Fitting a minibinder to a MOSC domain surface

A protein surface that mixes oily and charged groups poses a chemical problem: a binder must cover the nonpolar parts without stranding a charge away from water. This site on a MOSC domain-containing protein from Gammaproteobacteria was such a surface, with leucines, prolines and aromatic rings lying among lysines and glutamates, many on loops.

The target sequence was: MKKIIGKIDSLFLGVIEEELIKRSVKQLEFRLDGVIGDRHAGFERVTWEGDDKQVANTLRRNERQWSAVSSEELDEISEKMNLRVPLNAGDIGANFCVSGANNFSKLPKGTIFKFDSGVELIVEEYNPPCLGMSKNLAQKILDKNGNVLDETLFLQVAKYLRGLVGVVEVPGIIHKNDEFLIIPYTSPRWAKNQ

The starting minibinder, 92 residues long, was: GKAAQKLFKKLRKFLKKLDKIAKKKVDKKQYKIAKKMIKDFMRLTNLFEKGNFDADDVQMLKQQGKEFERKVPALAKFLREFFQLLKDYENQ

Modelled complex:
């Protein structure tokens, strides 16, 4: 089994309910229902019209308690968007930014982030870019030449690079520069077809 | 693939029809909103045709359709065709 060491580069909290961006913080505290103080915290969520999980207004498990991106994928996005200043994780609504994990957005469901402190997080799924964020960025950011971004540019360049969402397995506090073990899910040997 | 190309052709035809309906059926303020959202749909359709069209992209189109119904409720009944096109694509 190949293990990857991730490092927390930055941390963000979404305190303002209607705001897409999240604000820089020094630490995040995880409870079993997500990030304390974050607008996405909760054990449960209600599906909305067009939800991919269940029909609208279904109470279900909250599989999106936290969101994460990698600095490597953010840098690739920023370069492809021709930005003067690279995006940070908060600009795109993530709770934390990870370095040290190649192909971060490709990590499968069931992947564990295991911190020395005992905190454990579980990846639920890839978090695709949305048009709302793409428009928001185009309203706020110019490219290196001073040109206005196309409203769909982020949608195009961030596809498959936008990061992951997941849930909390073991609660606790994480800080900037914390290292953690990334344990990608693999099927057990006995379950593979022989 | 071929199913996605067929969807995109039907979507473009629908969006052109929706624009004509919107111009006749709603006032200037609502038409300005509808026209911008129809442009967004057209941009998304073109983007998806040039790239890898997957289930997340279908979900995004559904979200945009529901947003259209919310912002331009007078035209909501005409979105039935839009959602049916997406459902037909998903069911193949």
């Amino acid at each position: 089994m190949k293990k990857i060491i991730g490092k927390i580069d930055s941390l963000f909290l979404g305190v303002i309910e209607e705001e897409l961006i999240k604000r820089s913080v020094k630490q995040l505290e995880f409870r079993l229902d997500g990030v304390i103080g974050d607008r996405h915290a909760g054990f449960e969520r209600v599906t909305w019209e067009g939800d991919d999980k269940q029909v609208a207004n279904t109470l279900r498990r909250n599989e999106r308690q936290w969101s994460a991106v990698s600095s490597e994928e953010l840098d690739e996005i920023s370069e492809k968007m021709n930005l003067r200043v690279p995006l940070n994780a908060g600009d795109i609504g993530a709770n934390f930014c990870v370095s040290g994990a190649n192909n971060f957005s490709k990590l499968p469901k069931g992947t564990i982030f295991k911190f020395d402190s005992g905190v454990e997080l579980i990846v639920e799924e890839y978090n695709p870019p949305c048009l709302g964020m793409s428009k928001n960025l185009a309203q706020k950011i110019l490219d290196k030449n001073g040109n206005v971004l196309d409203e769909t540019l982020f949608l195009q360049v961030a596809k498959y690079l936008r990061g992951l969402v997941g849930v909390v397995e073991v609660p606790g506090i994480i800080h900037k520069n914390d290292e953690f073990l990334i344990i990608p899910y693999t099927s057990p040997r006995w379950a593979k077809n022989q | 693939g071929k199913a996605a190309q067929k969807l995109f052709k039907k979507l473009r035809k629908f969006l052109k029809k929706l624009d004509k309906i919107a111009k006749k059926k709603v006032d200037k303020k609502q038409y300005k909103i509808a026209k911008k959202m129809i442009k967004d749909f057209m941009r998304l359709t073109n983007l998806f045709e040039k790239g890898n069209f997957d289930a997340d992209d279908v979900q995004m189109l559904k979200q945009q359709g529901k947003e259209f119904e919310r912002k331009v409720p007078a035209l909501a009944k005409f979105l039935r065709e839009f959602f049916q096109l997406l459902k037909d694509y998903e069911n193949q």

Every structure and every effect on binding described here came from computation rather than experiment. Each candidate was built on the best design so far, called the parent, and compared with it. Substitutions were always in the binder.

The first candidate changed Asp40 to Gln in helix 2 and Gln63 to Lys in helix 3. Asp40 had touched target Leu131 and formed a salt bridge with Lys135, near the like charge of Glu151, while Gln63 lay against target Trp48. The pair underperformed the parent in silico, and no reliable binding pose emerged. Losing the salt bridge may have contributed.

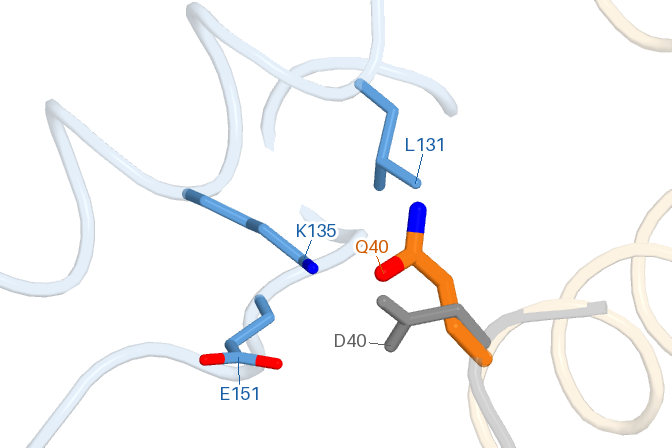
Asp40 to Gln is overlaid on the parent's pose, with the old side chain gray, the new one orange and target Leu131, Lys135 and Glu151 blue. Here and below, any dashes link polar atoms that lie close in one sampled model; some don't hold up in repeat predictions, and the text doesn't count them.

Next came Leu47 to Phe in helix 2 and Asp54 to Met in the following loop. Leu47 had rested on target Leu155 and Gln156, and Asp54 had hydrogen bonded to target Tyr160. This candidate underperformed in silico and could not be placed with confidence, possibly because methionine is a poor replacement for a hydrogen-bonding carboxylate.

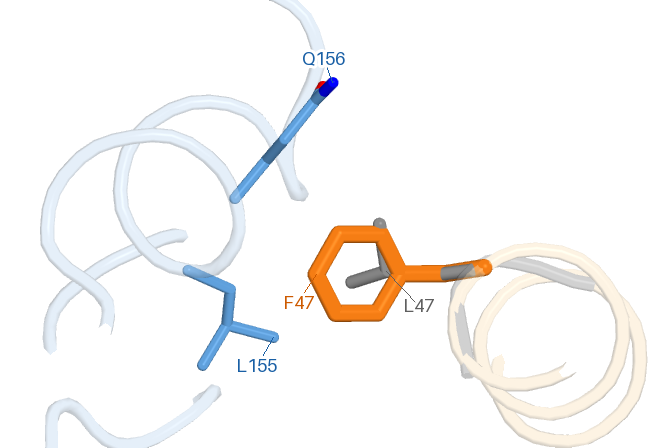
Leu47 to Phe is overlaid on the parent's pose beside target Leu155 and Gln156.

Phe53 to Tyr, Asp54 to Ile and Asp56 to Tyr altered the loop and the start of helix 3. On the target, Phe53 had grazed Lys159, Asp54 had bonded to Tyr160 and Asp56 had touched Pro128. In silico, the trio underperformed. Its pose was uncertain, and the loss of Asp54 was again a suspect.

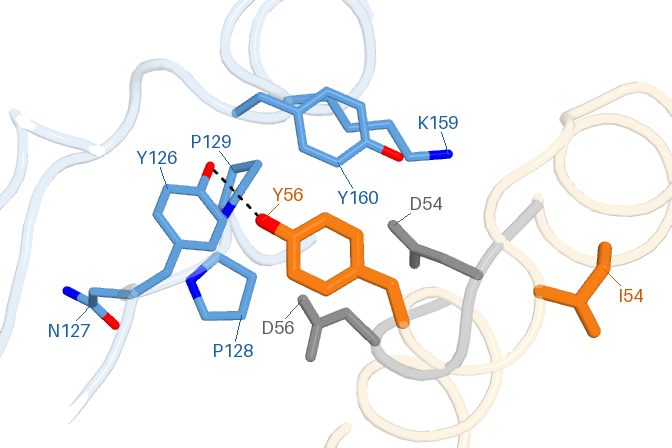
Asp56 to Tyr and Asp54 to Ile appear with target Tyr126, Pro128, Lys159 and Tyr160.

Another candidate combined Lys36 to Tyr in helix 2 with Gln64 to Arg in helix 3. Lys36 had paired with target Glu151, close to the positive Lys135, and Gln64 had leaned on target Leu131. The result underperformed in silico, with no dependable pose. Removing a salt bridge or putting a charge beside leucine could each have hurt.

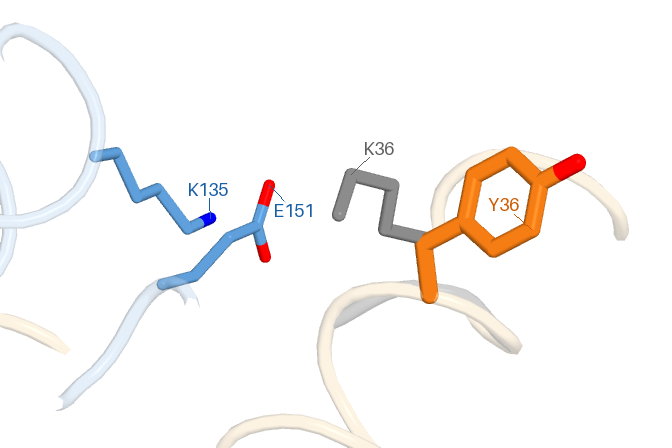
Lys36 to Tyr is overlaid on the parent's pose near target Lys135 and Glu151.

Asp56 to His was then tried alone, replacing the acid that lay against target Pro128. It outperformed the parent in silico by a wide margin and was carried forward. The pose shifted, with His56 nestling against target Tyr126, Lys159 and Tyr160. Binder Met60 also reached target Pro129 and Lys159, while binder Leu47 traded target Leu155 for Thr152. A largely neutral ring probably suited these tyrosines better than a carboxylate, which is costly to take out of water.

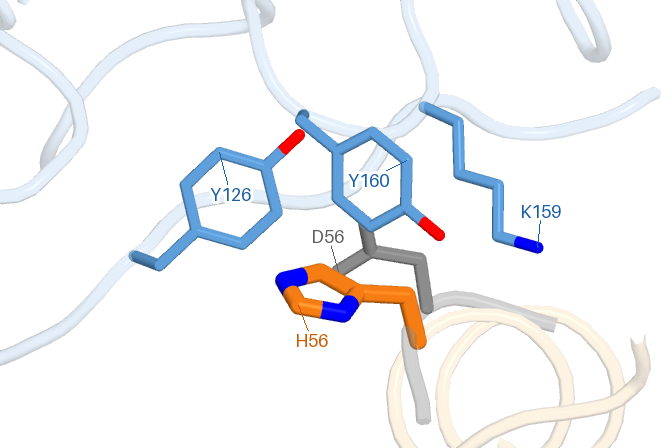
Asp56 to His is shown among target Tyr126, Lys159 and Tyr160, with the old binder laid onto the new pose.

The new parent received Asp54 to Glu, plus Asp57 to Phe and Met60 to Arg in helix 3. Both aspartates had formed salt bridges with target Lys159, and Met60 had covered target Pro129, Leu155 and Lys159. This combination greatly underperformed in silico and had no trustworthy pose. It plausibly suffered from removing an acid and adding a positive charge near the same lysine.

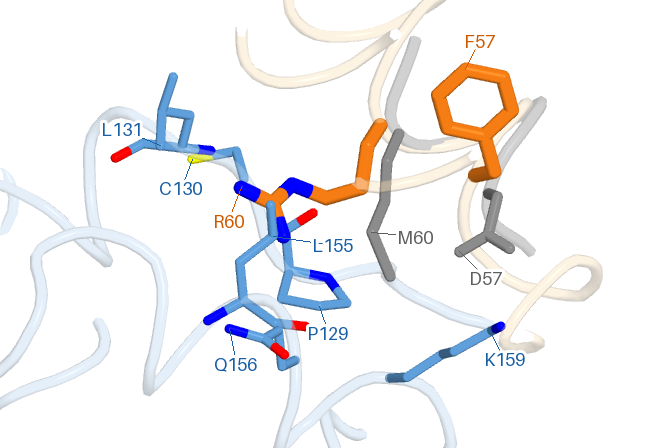
Met60 to Arg and Asp57 to Phe are overlaid on the parent's pose near target Pro129, Leu155 and Lys159.

Arg43 to Leu, His56 to Ser and Phe83 to Tyr spanned helices 2, 3 and 4. On the target, Arg43 had paired with Glu151 and touched Thr152, His56 had met Lys159 and the tyrosines, and Phe83 had lain on Glu49 and Gly50. The candidate outperformed in silico and became the parent. Leu43 contacted target Leu131, Glu151 and Thr152, and Tyr83 added target Trp48. Ser56 lost target Tyr126 but made a backbone hydrogen bond to Tyr160. Broader packing may have repaid the lost salt bridge, though no single substitution could be credited.

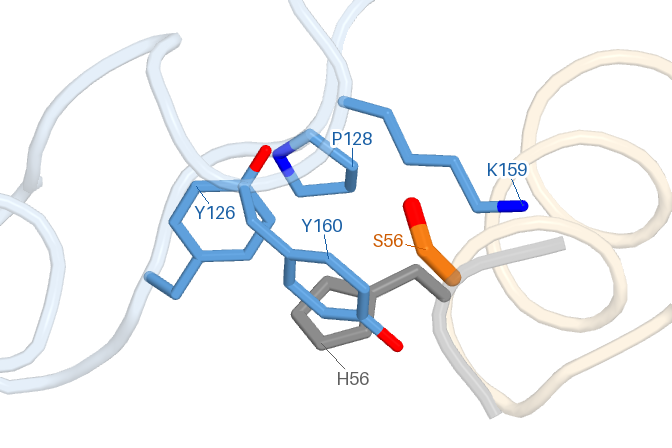
His56 to Ser appears beside target Tyr126, Pro128, Lys159 and Tyr160.

The next set was Asp40 to Trp, Leu47 to Thr and, in helix 3, Lys62 to Phe. Asp40 had contacted target Leu131 and Lys135, Leu47 had met target Thr152 and Gln156, and Lys62 had brushed target Trp48. It underperformed heavily in silico. The binder moved to a different patch, with Trp40 against target Ile5, Glu179, Phe180 and Leu181, suggesting that the altered helix 2 no longer fitted its original site.

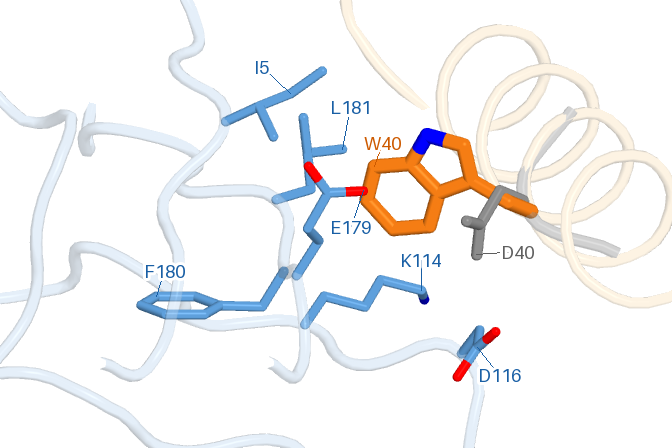
Asp40 to Trp is shown near target Ile5, Glu179, Phe180 and Leu181, with the old binder laid onto the new pose.

Lys66 to Val and Glu69 to Arg in helix 3 came with Ala76 to Asn in helix 4. Lys66 and Glu69 had both touched target Trp48. Glu69 had also hydrogen bonded to the backbone of target Glu49, which Ala76 only skimmed. In silico, this candidate underperformed by a large margin. Val66 kept its contact and Arg69 formed a salt bridge with target Glu49, but binder Asp54 and Ser56 lost contacts around target Tyr160. The new charge pair may have come at the expense of fit elsewhere.

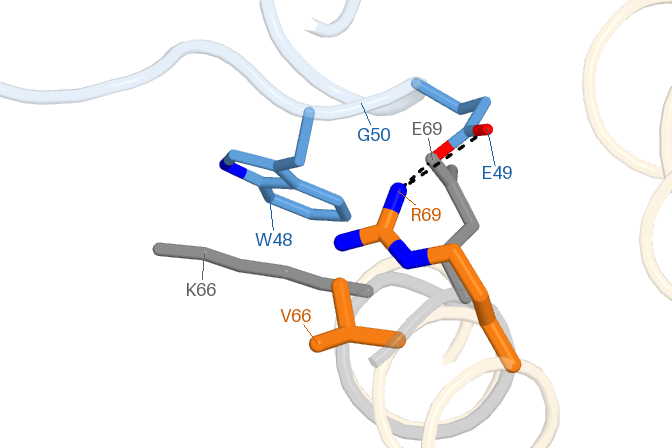
Glu69 to Arg and Lys66 to Val appear with target Trp48, Glu49 and Gly50.

Ala55 to Pro and Arg70 to Tyr both fell in helix 3. Ala55 had scarcely reached target Tyr160, and Arg70 had no consistent partner. The candidate matched the parent in silico and was not kept. The replacements were just as peripheral, which probably explained the tie.

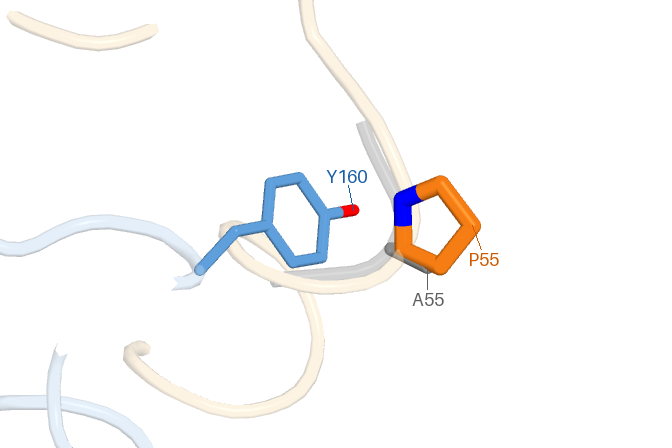
Ala55 to Pro is shown beside target Tyr160.

Leu44 to Phe and Phe48 to Trp in helix 2 were joined by Gln63 to Leu. Leu44 had rested on target Leu131, Phe48 had grazed target Leu155, and Gln63 had no lasting contact in this parent. Together they underperformed in silico. Phe44 added target Leu155 and Leu63 found target Pro128, but the new tryptophan had no steady partner and binder Leu47 lost target Thr152. The extra bulk may have disturbed the seating of helix 2.

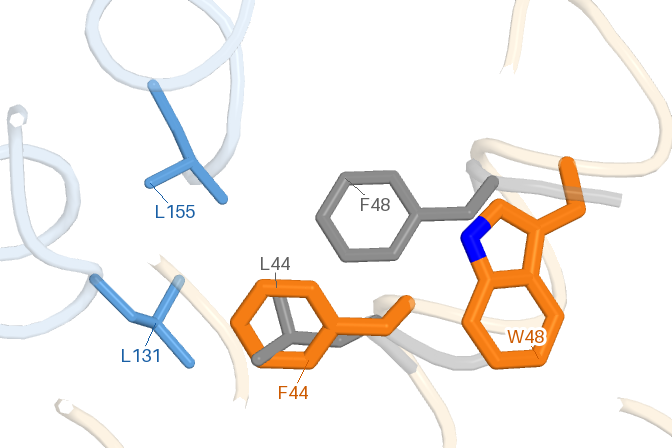
Binder Leu44 to Phe and Phe48 to Trp appear with target Leu131 and Leu155.

Leu47 to Met, Asp54 to Glu and Tyr83 to Leu followed. On the target, Leu47 had touched Thr152 and Gln156, Asp54 had held Lys159 and Tyr160, and Tyr83 had covered Trp48 through Gly50. The candidate underperformed sharply in silico. Met47 added target Leu155 and Glu54 kept both polar bonds, but Leu83 missed target Trp48, and binder Ser56 and Met60 slipped off target Lys159. Losing the ring or lengthening the acid might have loosened the fit.

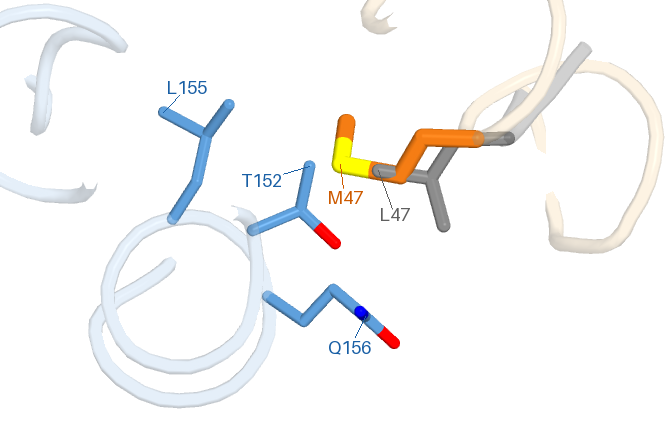
Leu47 to Met is shown with target Thr152, Leu155 and Gln156.

Helix 3 then took Gln59 to Ala, Met60 to Val and Glu69 to Ile. Gln59 had brushed target Pro128, Met60 had spanned target Pro129, Leu155 and Lys159, and Glu69 had engaged target Trp48 and Glu49. Performance in silico was about level, so the parent stayed. Ala59 settled on target Pro128, Val60 touched only target Leu155, and Ile69 had no stable contact. Gains elsewhere, including binder Lys62 against target Trp48, may have offset the losses.

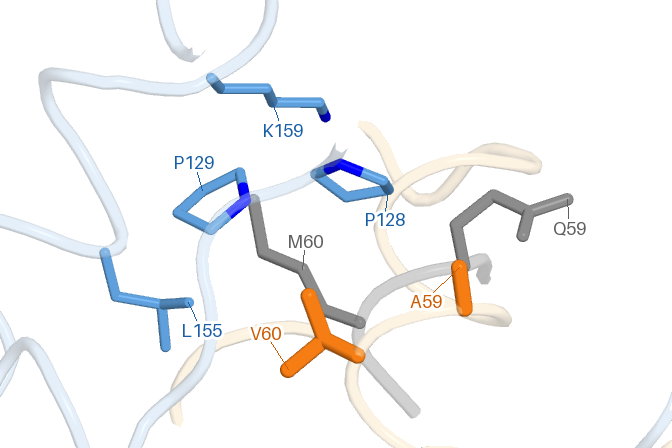
Met60 to Val and Gln59 to Ala appear near target Pro128, Pro129, Leu155 and Lys159.

Ser56 to His was paired with Met60 to Val. Serine had contacted target Lys159 and Tyr160, and methionine had reached target Pro129, Leu155 and Lys159. This pair outperformed in silico and became the parent. His56 lay against target Tyr126, Pro129, Lys159 and Tyr160, hydrogen bonding to Tyr126 and the backbone of Tyr160, while Val60 retained target Leu155. The smaller valine may have left room for the ring, although the two effects were not separated.

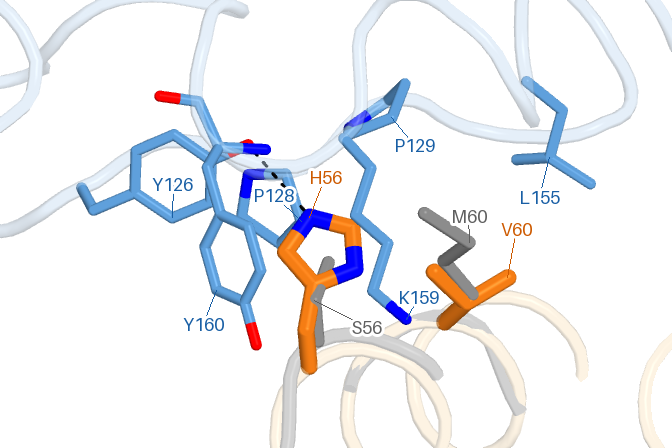
Ser56 to His and Met60 to Val are shown among target Tyr126, Pro129, Leu155, Lys159 and Tyr160.

Leu47 to Phe was tried with Glu69 to Gly, replacing residues that had touched target Thr152 and Gln156, and target Trp48 and Glu49, respectively. In silico, the candidate underperformed. Phe47 added target Leu155, but Gly69 made no steady contact. Since isoleucine had shed the same contacts in a candidate that tied, glycine's tendency to destabilize helices or phenylalanine's bulk may also have mattered.

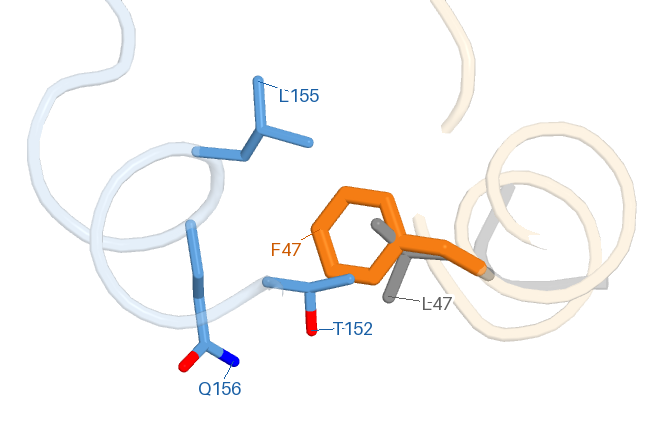
Leu47 to Phe appears with target Thr152, Leu155 and Gln156.

Gln64 to Thr changed a residue that by now only skimmed target Leu131. It performed on a par with the parent in silico and was not adopted. Threonine had no consistent target contact, suggesting that this position contributed little in the current pose.

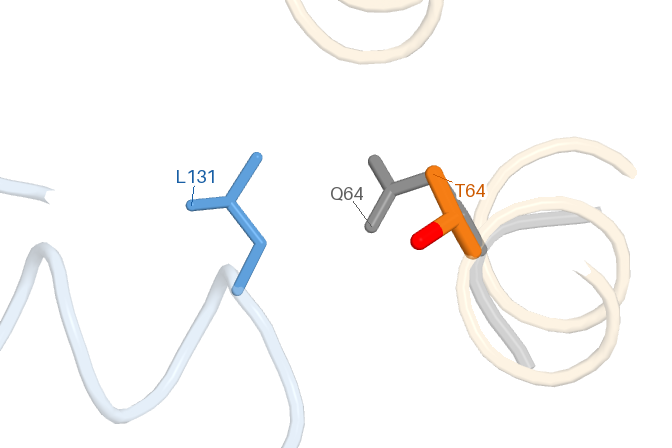
Gln64 to Thr is shown near target Leu131.

Asn52 to Asp in the loop accompanied Val60 to Lys and Lys66 to Tyr. Asn52 had lightly touched target Lys159, Val60 had sat on target Leu155, and Lys66 had leaned on target Trp48. The candidate underperformed severely in silico and yielded no reliable pose. As with arginine earlier, a positive charge at position 60 was a likely liability against a nonpolar patch.

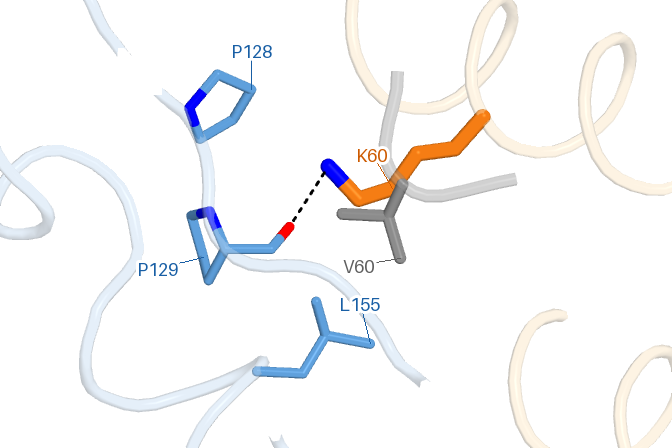
Val60 to Lys is overlaid on the parent's pose near target Pro128, Pro129 and Leu155.

Leu47 to Lys and Glu69 to Arg replaced the leucine on target Thr152 and Gln156 and the glutamate on target Trp48 and Glu49. In silico, they underperformed the parent by far. Lys47 formed a salt bridge with target Asp150 but left Gln156, and Arg69 found no steady partner. Binder Leu43 also lost target Leu131, and His56 lost its bond to the target backbone. The new salt bridge apparently could not repay these losses.

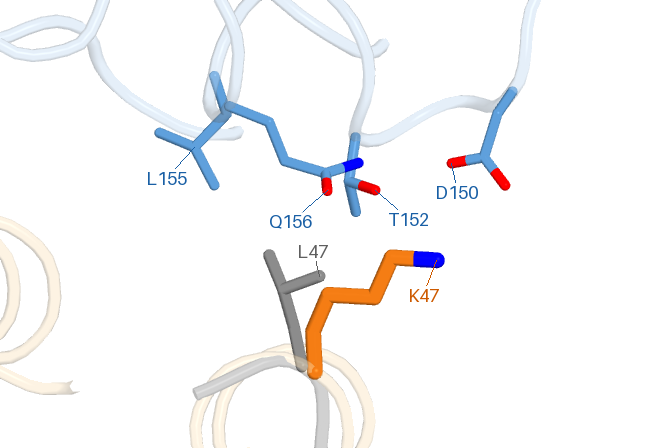
Leu47 to Lys appears with target Asp150, Thr152, Leu155 and Gln156.

The best design overall carried Arg43 to Leu, Asp56 to His, Met60 to Val and Phe83 to Tyr. It far outperformed the start in silico, and its interface was predicted with confidence.

Its sequence was: GKAAQKLFKKLRKFLKKLDKIAKKKVDKKQYKIAKKMIKDFMLLTNLFEKGNFDAHDVQVLKQQGKEFERKVPALAKFLREFYQLLKDYENQ

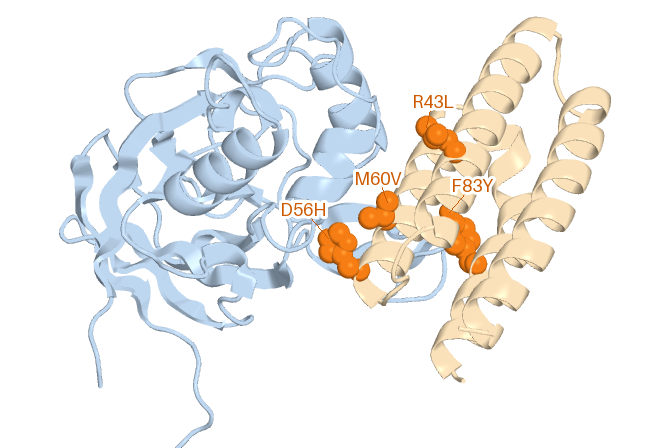
The final complex shows the target in pale blue and the binder in pale orange, with side chains that differ from the start as orange spheres.

For this target, the predictions favored histidine at binder position 56, packed and hydrogen bonded against target Tyr126 and Tyr160. This was the only gain traced to a single substitution. They also favored modest nonpolar side chains, with leucines at 43, 44 and 47 and valine at 60 covering target Leu131, Thr152, Leu155 and Gln156. Around these, binder Asp40 paired with target Lys135, and binder Asp54 and Asp57 with target Lys159. Binder Tyr83 supplied a ring for the target loop at Trp48 and Glu49, supported by binder Lys66, Glu69 and Arg80.

The warnings were less certain, because they came from combined substitutions. The predictions disfavored candidates that replaced the aspartates at 40, 54 or 57, put a positive charge at 47, 60 or 69, or added larger rings to helix 2. They favored preserving the fit across the whole site over gaining one more salt bridge or nonpolar contact.